The target is an outer membrane beta-barrel protein from Aquincola.

Target sequence: MKKTAIAIATLAAALGAANASAQAYIGGGVSATRINVDCDGIQSCDKSDTGGKLYGGWGFGNGLSAELGYITFGKATASDSGASLDVKVHGFTVAAAYRAPIASSWGLTGRLGLASLKTKLSASAGGLSASDDERHTAPYFGVAADYAFTPALKLELSADFSRAKYDGEKAAVRSLGLGLRYDF

Starting binder sequence: DDAMDALDAFGDFLDELFMNKLDAAIDGDDDKSSSKSAPKWDGKGLLDKMLDKIDDKESNNKKKKKKKKKKN

Computed backbone of the complex, before any changes:
């Protein structure tokens, strides 16, 4: 069932930590999300949701690092006249990140890279249902501010941006999140 | 609310600044995009597309049942 997905996630985290040094880090948190859907003419429509991310990185000693992560932008929902639609967006990220200290306990981070995002549509009407999905690689950009409780433990406020694609049409996906980062 | 509206405004700025161009380069895409605006899905259009898929599934199932009946 979900044991294979859990095992893969555990192995990836273990591999990221296998070379644990002062330059490795992990982080994650929860977010408020938006998927850019035009709700005009729809009886009930909601493009906002809760999402999150989980990421690990390897610093090069100069503020620059390489990151690999997983992010969800939640879902958008629409319903009208007894029909309903869910659109979910989530996937993997790879990025270069740069953290600059800006004050004695504060840092700013920029992230630029790629996201491999999966869009899943699920619809139902009159007891019948259909679903479809599509994976698309798109640019990924992030910006974050952090507060260091210690040199290792940081509280991070982040905004993350990418885009998803379905049936030849693209939509911006965005998140504003709060989380923790731990530098080994 | 105001924080999410600010997020959207900043995202629109990023799209205009470089994200649309990067996305086009990654896709090998050309010039079909409206280039300066944030991409968005037409919610009514998506719903209609999925309803068509539901209708197609129902129609195909009826054709399969009719075909089996005639083979007997």
């Amino acid at each position: 069932m979900k044991k294979t997905a859990i095992a893969i996630a555990t192995l990836a985290a273990a591999l990221g930590a296998a070379n644990a040094s002062a330059q490795a880090y992990i982080g994650g948190g929860v977010s408020a999300t938006r998927i850019n859907v035009d709700c005009d003419g729809i009886q009930s429509c909601d493009k906002s949701d809760t999402g999150g991310k989980l990421y690990g990185g390897w610093g090069f000693g100069n503020g620059l690092s390489a990151e690999l992560g997983y992010i969800t932008f939640g879902k958008a929902t629409a319903s009208d006249s007894g029909a309903s639609l869910d659109v979910k967006v989530h996937g993997f990220t790879v990025a270069a990140a740069y953290r600059a200290p800006i004050a004695s306990s504060w840092g700013l981070t920029g992230r630029l890279g790629l996201a491999s995002l999966k869009t899943k549509l699920s619809a139902s009407a009159g007891g019948l249902s259909a679903s479809d999905d599509e994976r698309h690689t798109a640019p990924y950009f992030g910006v974050a501010a952090d507060y260091a409780f210690t040199p290792a433990l940081k509280l991070e406020l982040s905004a993350d941006f990418s885009r998803a694609k379905y049936d030849g049409e693209k939509a911006a996906v965005r998140s504003l999140g709060l989380g923790l980062r731990y530098d080994f | 609310d105001d924080a999410m509206d600010a997020l959207d405004a900043f995202g629109d700025f990023l799209d205009e600044l470089f994200m649309n161009k990067l996305d086009a380069a990654i896709d090998g895409d050309d010039d079909k995009s409206s280039s300066k605006s944030a991409p968005k899905w037409d919610g009514k259009g998506l719903l209609d597309k999925m309803l068509d898929k539901i209708d197609d599934k129902e129609s195909n199932n009826k054709k399969k049942k009719k075909k089996k009946k005639k083979k007997n």

All structures and binding outcomes described here were predicted by computer, not measured.

The first step substituted D15S and L47F in the binder, a pair that likely tied with the starting design on binding. D15 had formed salt bridges with target R163 and R174, whereas serine kept only a hydrogen bond to R163. F47 spread beyond leucine's partner, target L85, onto A78, D80, A83 and their neighbors. A loss and a gain may have canceled, or neither mattered much. The starting design remained the current lead.

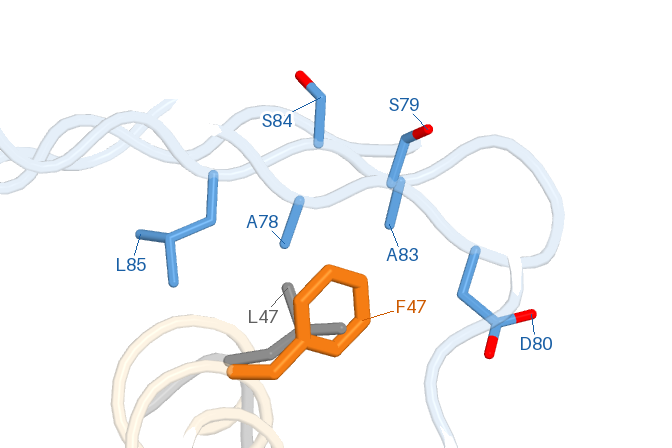
L47F beside target A78, D80, A83 and L85, with the old side chain gray, the new one orange and target residues blue. Here and below, any dashes link polar atoms that lie close in one sampled model; the text follows the consensus of the predictions, so the two can differ.

Introducing L7D and L51V was predicted to leave binding about the same, and neither was kept. In the binder's first helix, L7 had lain against target A159, F161 and R174 through L176; aspartate reached only F161 and L176. In the fourth helix, the shorter V51 only grazed target A83. Neither leucine appeared essential.

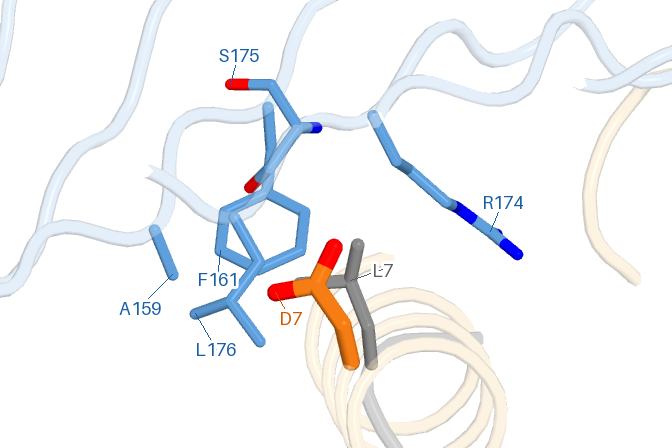
L7D with target A159, F161 and R174 through L176.

For K40L with K53W, the predicted binding outlook was negative. L40, in a binder loop, preserved the backbone hydrogen bond to target K170 and extended its packing from N36 to V37 and D38. W53 rested on target A130 but gave up lysine's salt bridge with D132. Losing that charge pair was a plausible cause, although the leucine could also have contributed. Both substitutions were discarded.

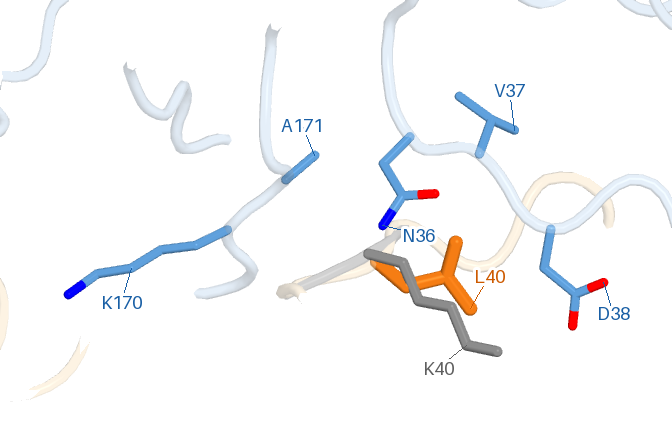
K40L with target N36, V37, D38 and K170.

Modeling suggested that D8E with K57R had little effect on recognition of the target. The longer E8 retained a salt bridge to target R34 but lost the one to R174, and binder D5 lost its own bridge to R34. R57 no longer made lysine's hydrogen bond to the backbone of target S129. These polar contacts seemed dispensable, and the current lead stood.

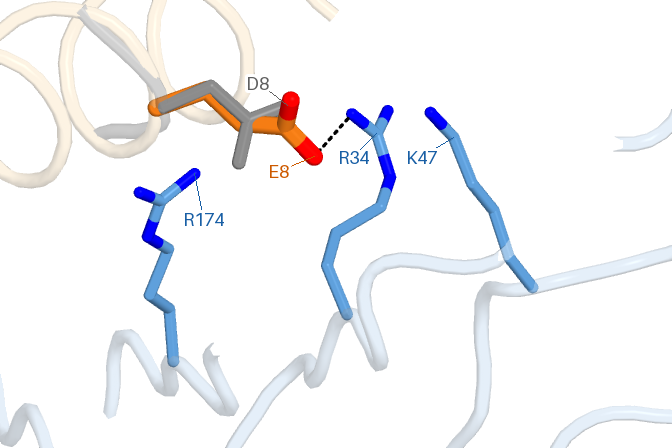
D8E with target R34, K47 and R174.

Against the current lead, D8Q with D12E likely lost on binding and was rejected. Neutral Q8 exchanged salt bridges with target R34 and R174 for a hydrogen bond and packing with R174. E12 made no lasting contact, and binder D15 also let go of R174. That arginine had tolerated losing a single acidic partner in earlier steps, so losing them all may have been the difficulty.

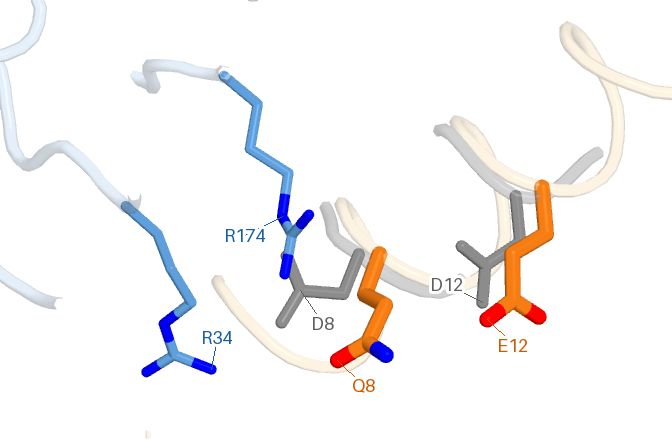
D8Q and D12E with target R34 and R174.

Introducing L17A and E58K was expected to leave binding essentially intact. Binder position 17 had no consistent target contact as leucine or alanine. Position 58 packed against target L128 with either charge, as might be expected when the partner is nonpolar. The pair was not carried forward.

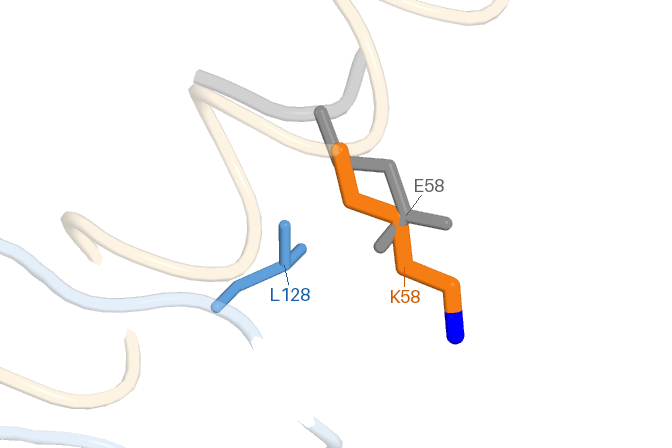
E58K with target L128.

The computed outlook for L22G with K44P was weaker binding, and the pair was dropped. Binder L22 had touched target P139, and K44 had touched target I42, but the variant could not be placed reliably on the target. Both positions lay in helices, which glycine loosens and proline disrupts, so damage to the binder's fold was one possible explanation.

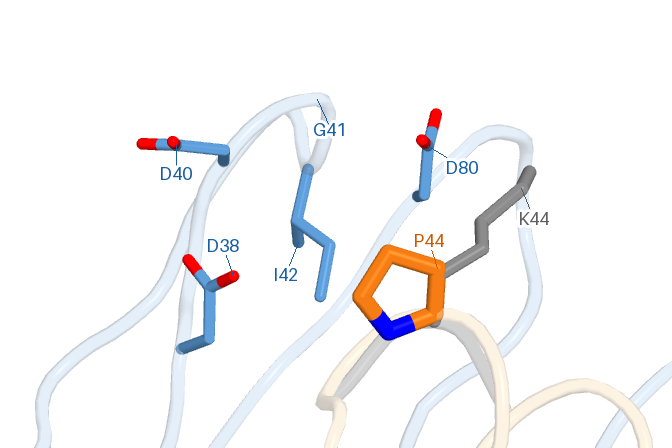
K44P with target D38, D40, G41, I42 and D80.

The model suggested that M4K with D27P hindered recognition. Binder M4 had lain across target A32, T33 and R34, whereas lysine moved to S48, perhaps repelled by the arginine. P27, in the second helix, surrendered a salt bridge with target K170, and neighboring binder I26 lost contact with target L114. Either substitution could have been responsible, and neither was retained.

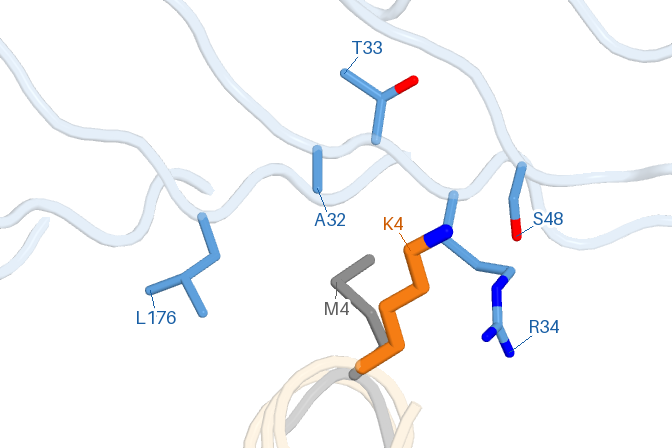
M4K with target A32, T33, R34 and S48.

Against the current lead, K64F with K68W likely won on binding. Neither lysine, both in the binder's fifth helix, had engaged the target consistently. F64 only brushed target S81, while W68 packed against D80, and binder K44 gained contact with target G41. The aromatic rings may have helped this lysine-rich tail settle against the target's loops. This variant became the current lead.

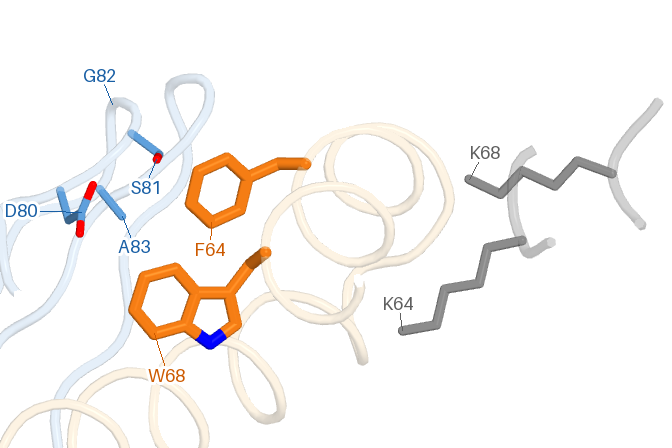
K64F and K68W with target D80 through A83, the old binder overlaid on the new pose.

Introducing D12N and E16D made little difference to predicted binding, and the current lead was unchanged. N12 replaced a salt bridge to target R174 with a hydrogen bond, while binder position 16 stayed out of regular contact. Position 12 apparently did not need a charge while binder D8 and D15 remained acidic.

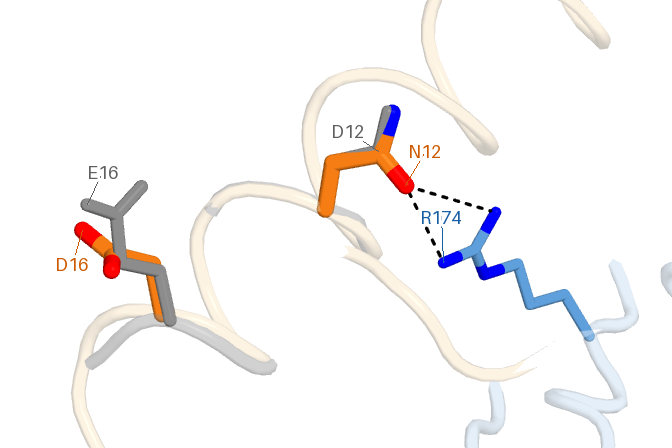
D12N and E16D with target R174.

For L7F with G43K, the predicted binding outlook was strongly negative. Binder L7 had packed against target F161 and R174 through L176, and G43 had shared a backbone hydrogen bond with target D38. The variant gave no dependable binding arrangement, so its contacts could not explain the decline. A bulky ring at 7 or a positive charge at 43 might have fitted poorly. Both were abandoned.

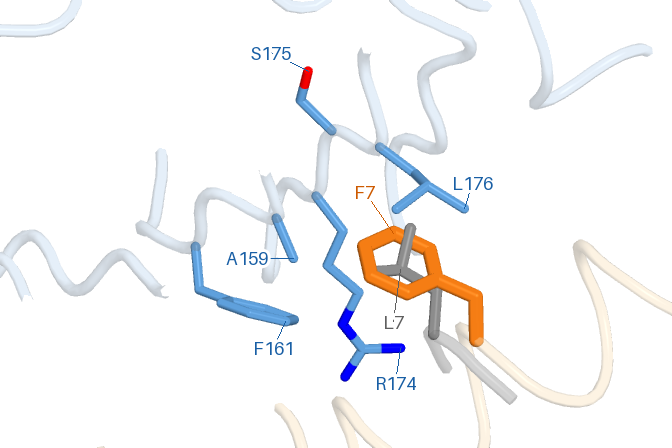
L7F with target A159, F161 and R174 through L176.

According to the model, F64I with K71N scarcely affected recognition, and the pair was not adopted. I64 lost phenylalanine's glancing contact with target S81, and N71 lost lysine's salt bridge with target D80. This tolerance hinted that W68, which was still present, mattered more than F64 in the binder's tail.

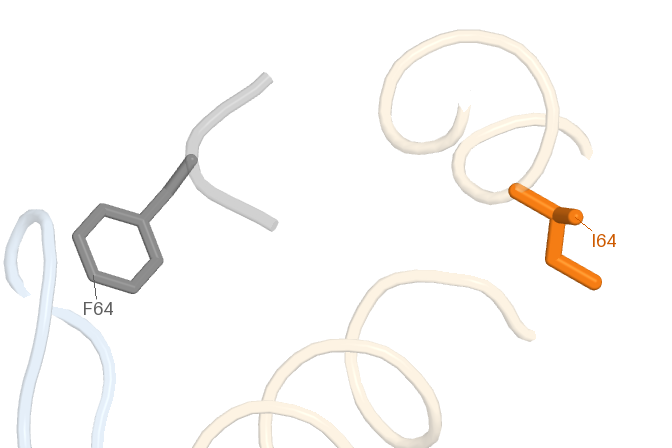
F64I, with the old binder overlaid on the new pose and no target residue near enough to show.

Against the current lead, S37G with L47M was a likely winner on binding, and both were carried forward. Binder loop position 37 had no sustained target contact before or after. L47 had by now been only skimming the target, whereas M47 packed against its A78, A83, S84 and L85. Flexible methionine may have suited this patch, but phenylalanine had also covered it without a predicted net gain. Extra loop freedom from glycine could therefore have contributed.

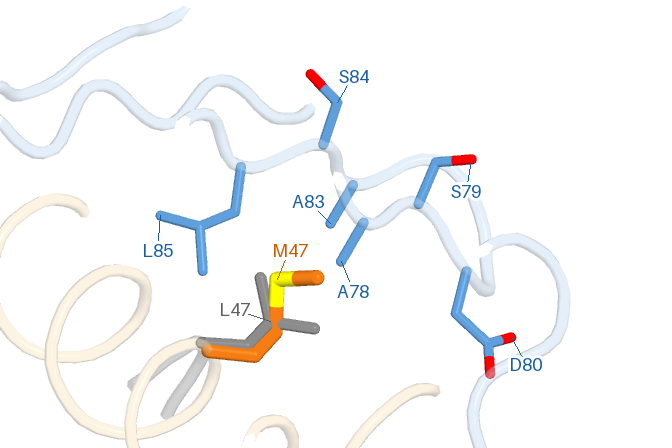
L47M with target A78, A83, S84 and L85.

Introducing A3T and L51F was computed to leave binding roughly where it was. Binder position 3 still only grazed target L176, and F51 sat on target A83 as leucine had, while binder M47 lost contact with target A78 and S84. With both valine and phenylalanine tolerated, size at 51 seemed unimportant. The current lead was retained.

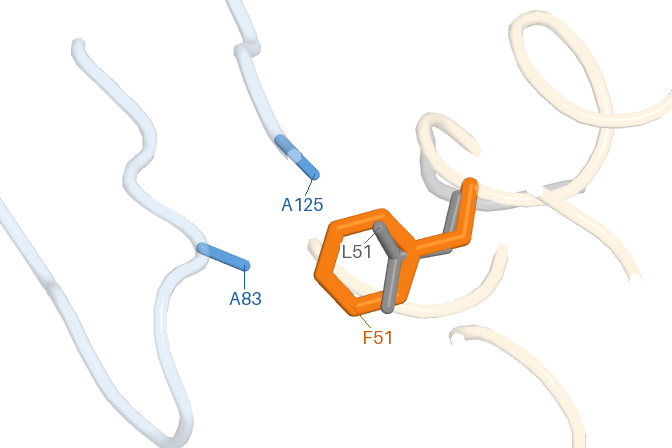
L51F with target A83 and A125.

The modeled binding outlook for K40P with K57Q was unfavorable, so neither was kept. P40 still packed on target N36, V37 and D38, but proline has no backbone NH, and the hydrogen bond to target K170 disappeared. Adjacent binder P39 also lost its backbone bond to target N36. Q57, like lysine, hardly touched target S129 and A130. Disturbed backbone pairing was thus the more plausible cause, though it could not account for the earlier predicted decline with L40, which kept its bond.

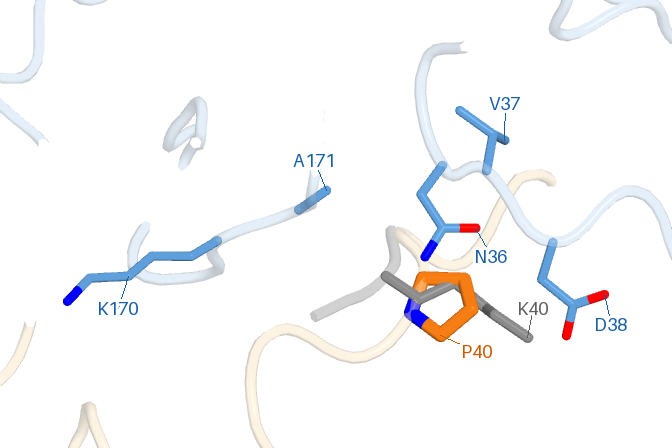
K40P with target N36, V37, D38 and K170.

The model suggested that M19E with K40Q severely hindered recognition, and the pair was rejected. Binder M19 had packed against target P139, F141 and R163, and K40 had paired with the backbone of target K170. No trustworthy placement emerged for the variant. A carboxylate could have been unwelcome beside the nonpolar P139 and F141. However, every replacement of K40 had accompanied a predicted decline, so the lysine itself might have mattered.

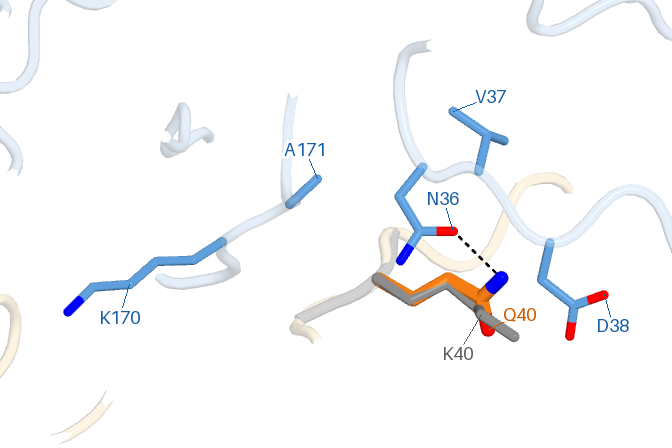
K40Q with target N36, V37, D38 and K170.

Against the current lead, I54L with W68K likely lost on binding. L54 kept most of isoleucine's contacts, trading target A123 for A125. Restoring lysine at 68 removed the packing against target D80, and binder M47 slipped off target A83 and S84. This was consistent with a useful role for tryptophan, though leucine's effect was not separated. The current lead kept I54 and W68.

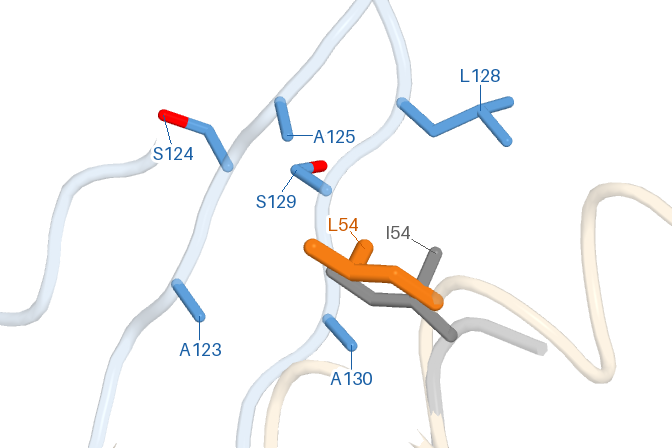
I54L with target A123 through A125 and L128 through A130.

Introducing D2S and G43I was predicted to raise binding, and the pair entered the current lead. Binder position 2 made no stable contact in either form. I43 preserved the backbone hydrogen bond to target D38 and added packing against target V37, I42 and A78. It probably filled a nonpolar space that glycine had left empty, a setting that would also suit lysine poorly, although a contribution from S2 could not be excluded.

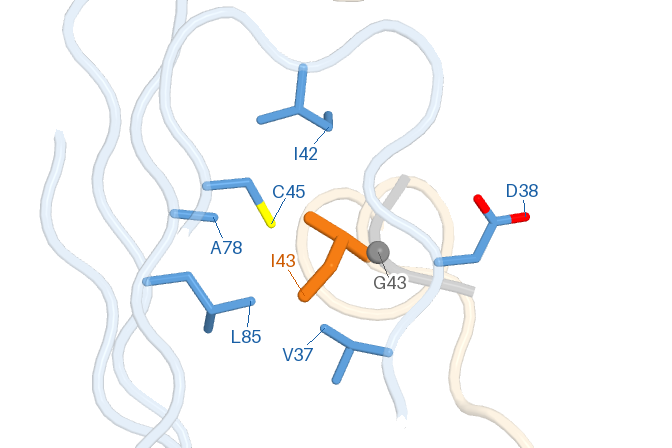
G43I with target V37, D38, I42 and A78.

The best design overall carried D2S, S37G, G43I, L47M, K64F and K68W. Its predicted binding was far better than that of the starting design, and its interface was modeled with confidence.

Final binder sequence: DSAMDALDAFGDFLDELFMNKLDAAIDGDDDKSSSKGAPKWDIKGLMDKMLDKIDDKESNNKKFKKKWKKKN

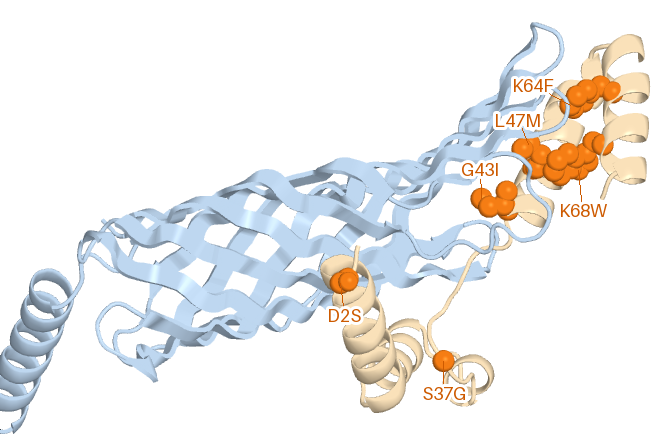
The final complex, with the target pale blue, the binder pale orange and side chains that differ from the start as orange spheres.

For this target, the predictions favored a binder loop at positions 39 to 43 whose backbone paired with target N36, D38, K170 and A172, with K40 retained. At its center, binder W41 lay among target I35, V87, V89 and Y166, an extensive contact that was never tested by substitution. Nonpolar side chains were favored nearby: isoleucine at 43 against target V37, I42 and A78, and methionine at 47 against target A83 through L85. Binder L46, M50 and I54 continued that surface toward target L121 and A130, while tryptophan at 68 covered target D80.

Elsewhere, the predictions favored keeping nonpolar binder residues at 4, 19 and 22, the latter two against target P139. They also favored complementary charges: an acidic cluster at binder positions 8, 12 and 15 facing target R34, R163 and R174, aspartates at 23 and 27 facing target K170, and lysine at 53 facing target D132. Individual salt bridges were often expendable, but stripping R174 of all its acidic partners accompanied weaker predicted binding.

Since substitutions came in pairs, the warnings remained inferences. The predictions argued against proline or glycine within the contacting helices, replacement of K40, charges at 4, 19 or 43, and possibly a bulky ring at 7.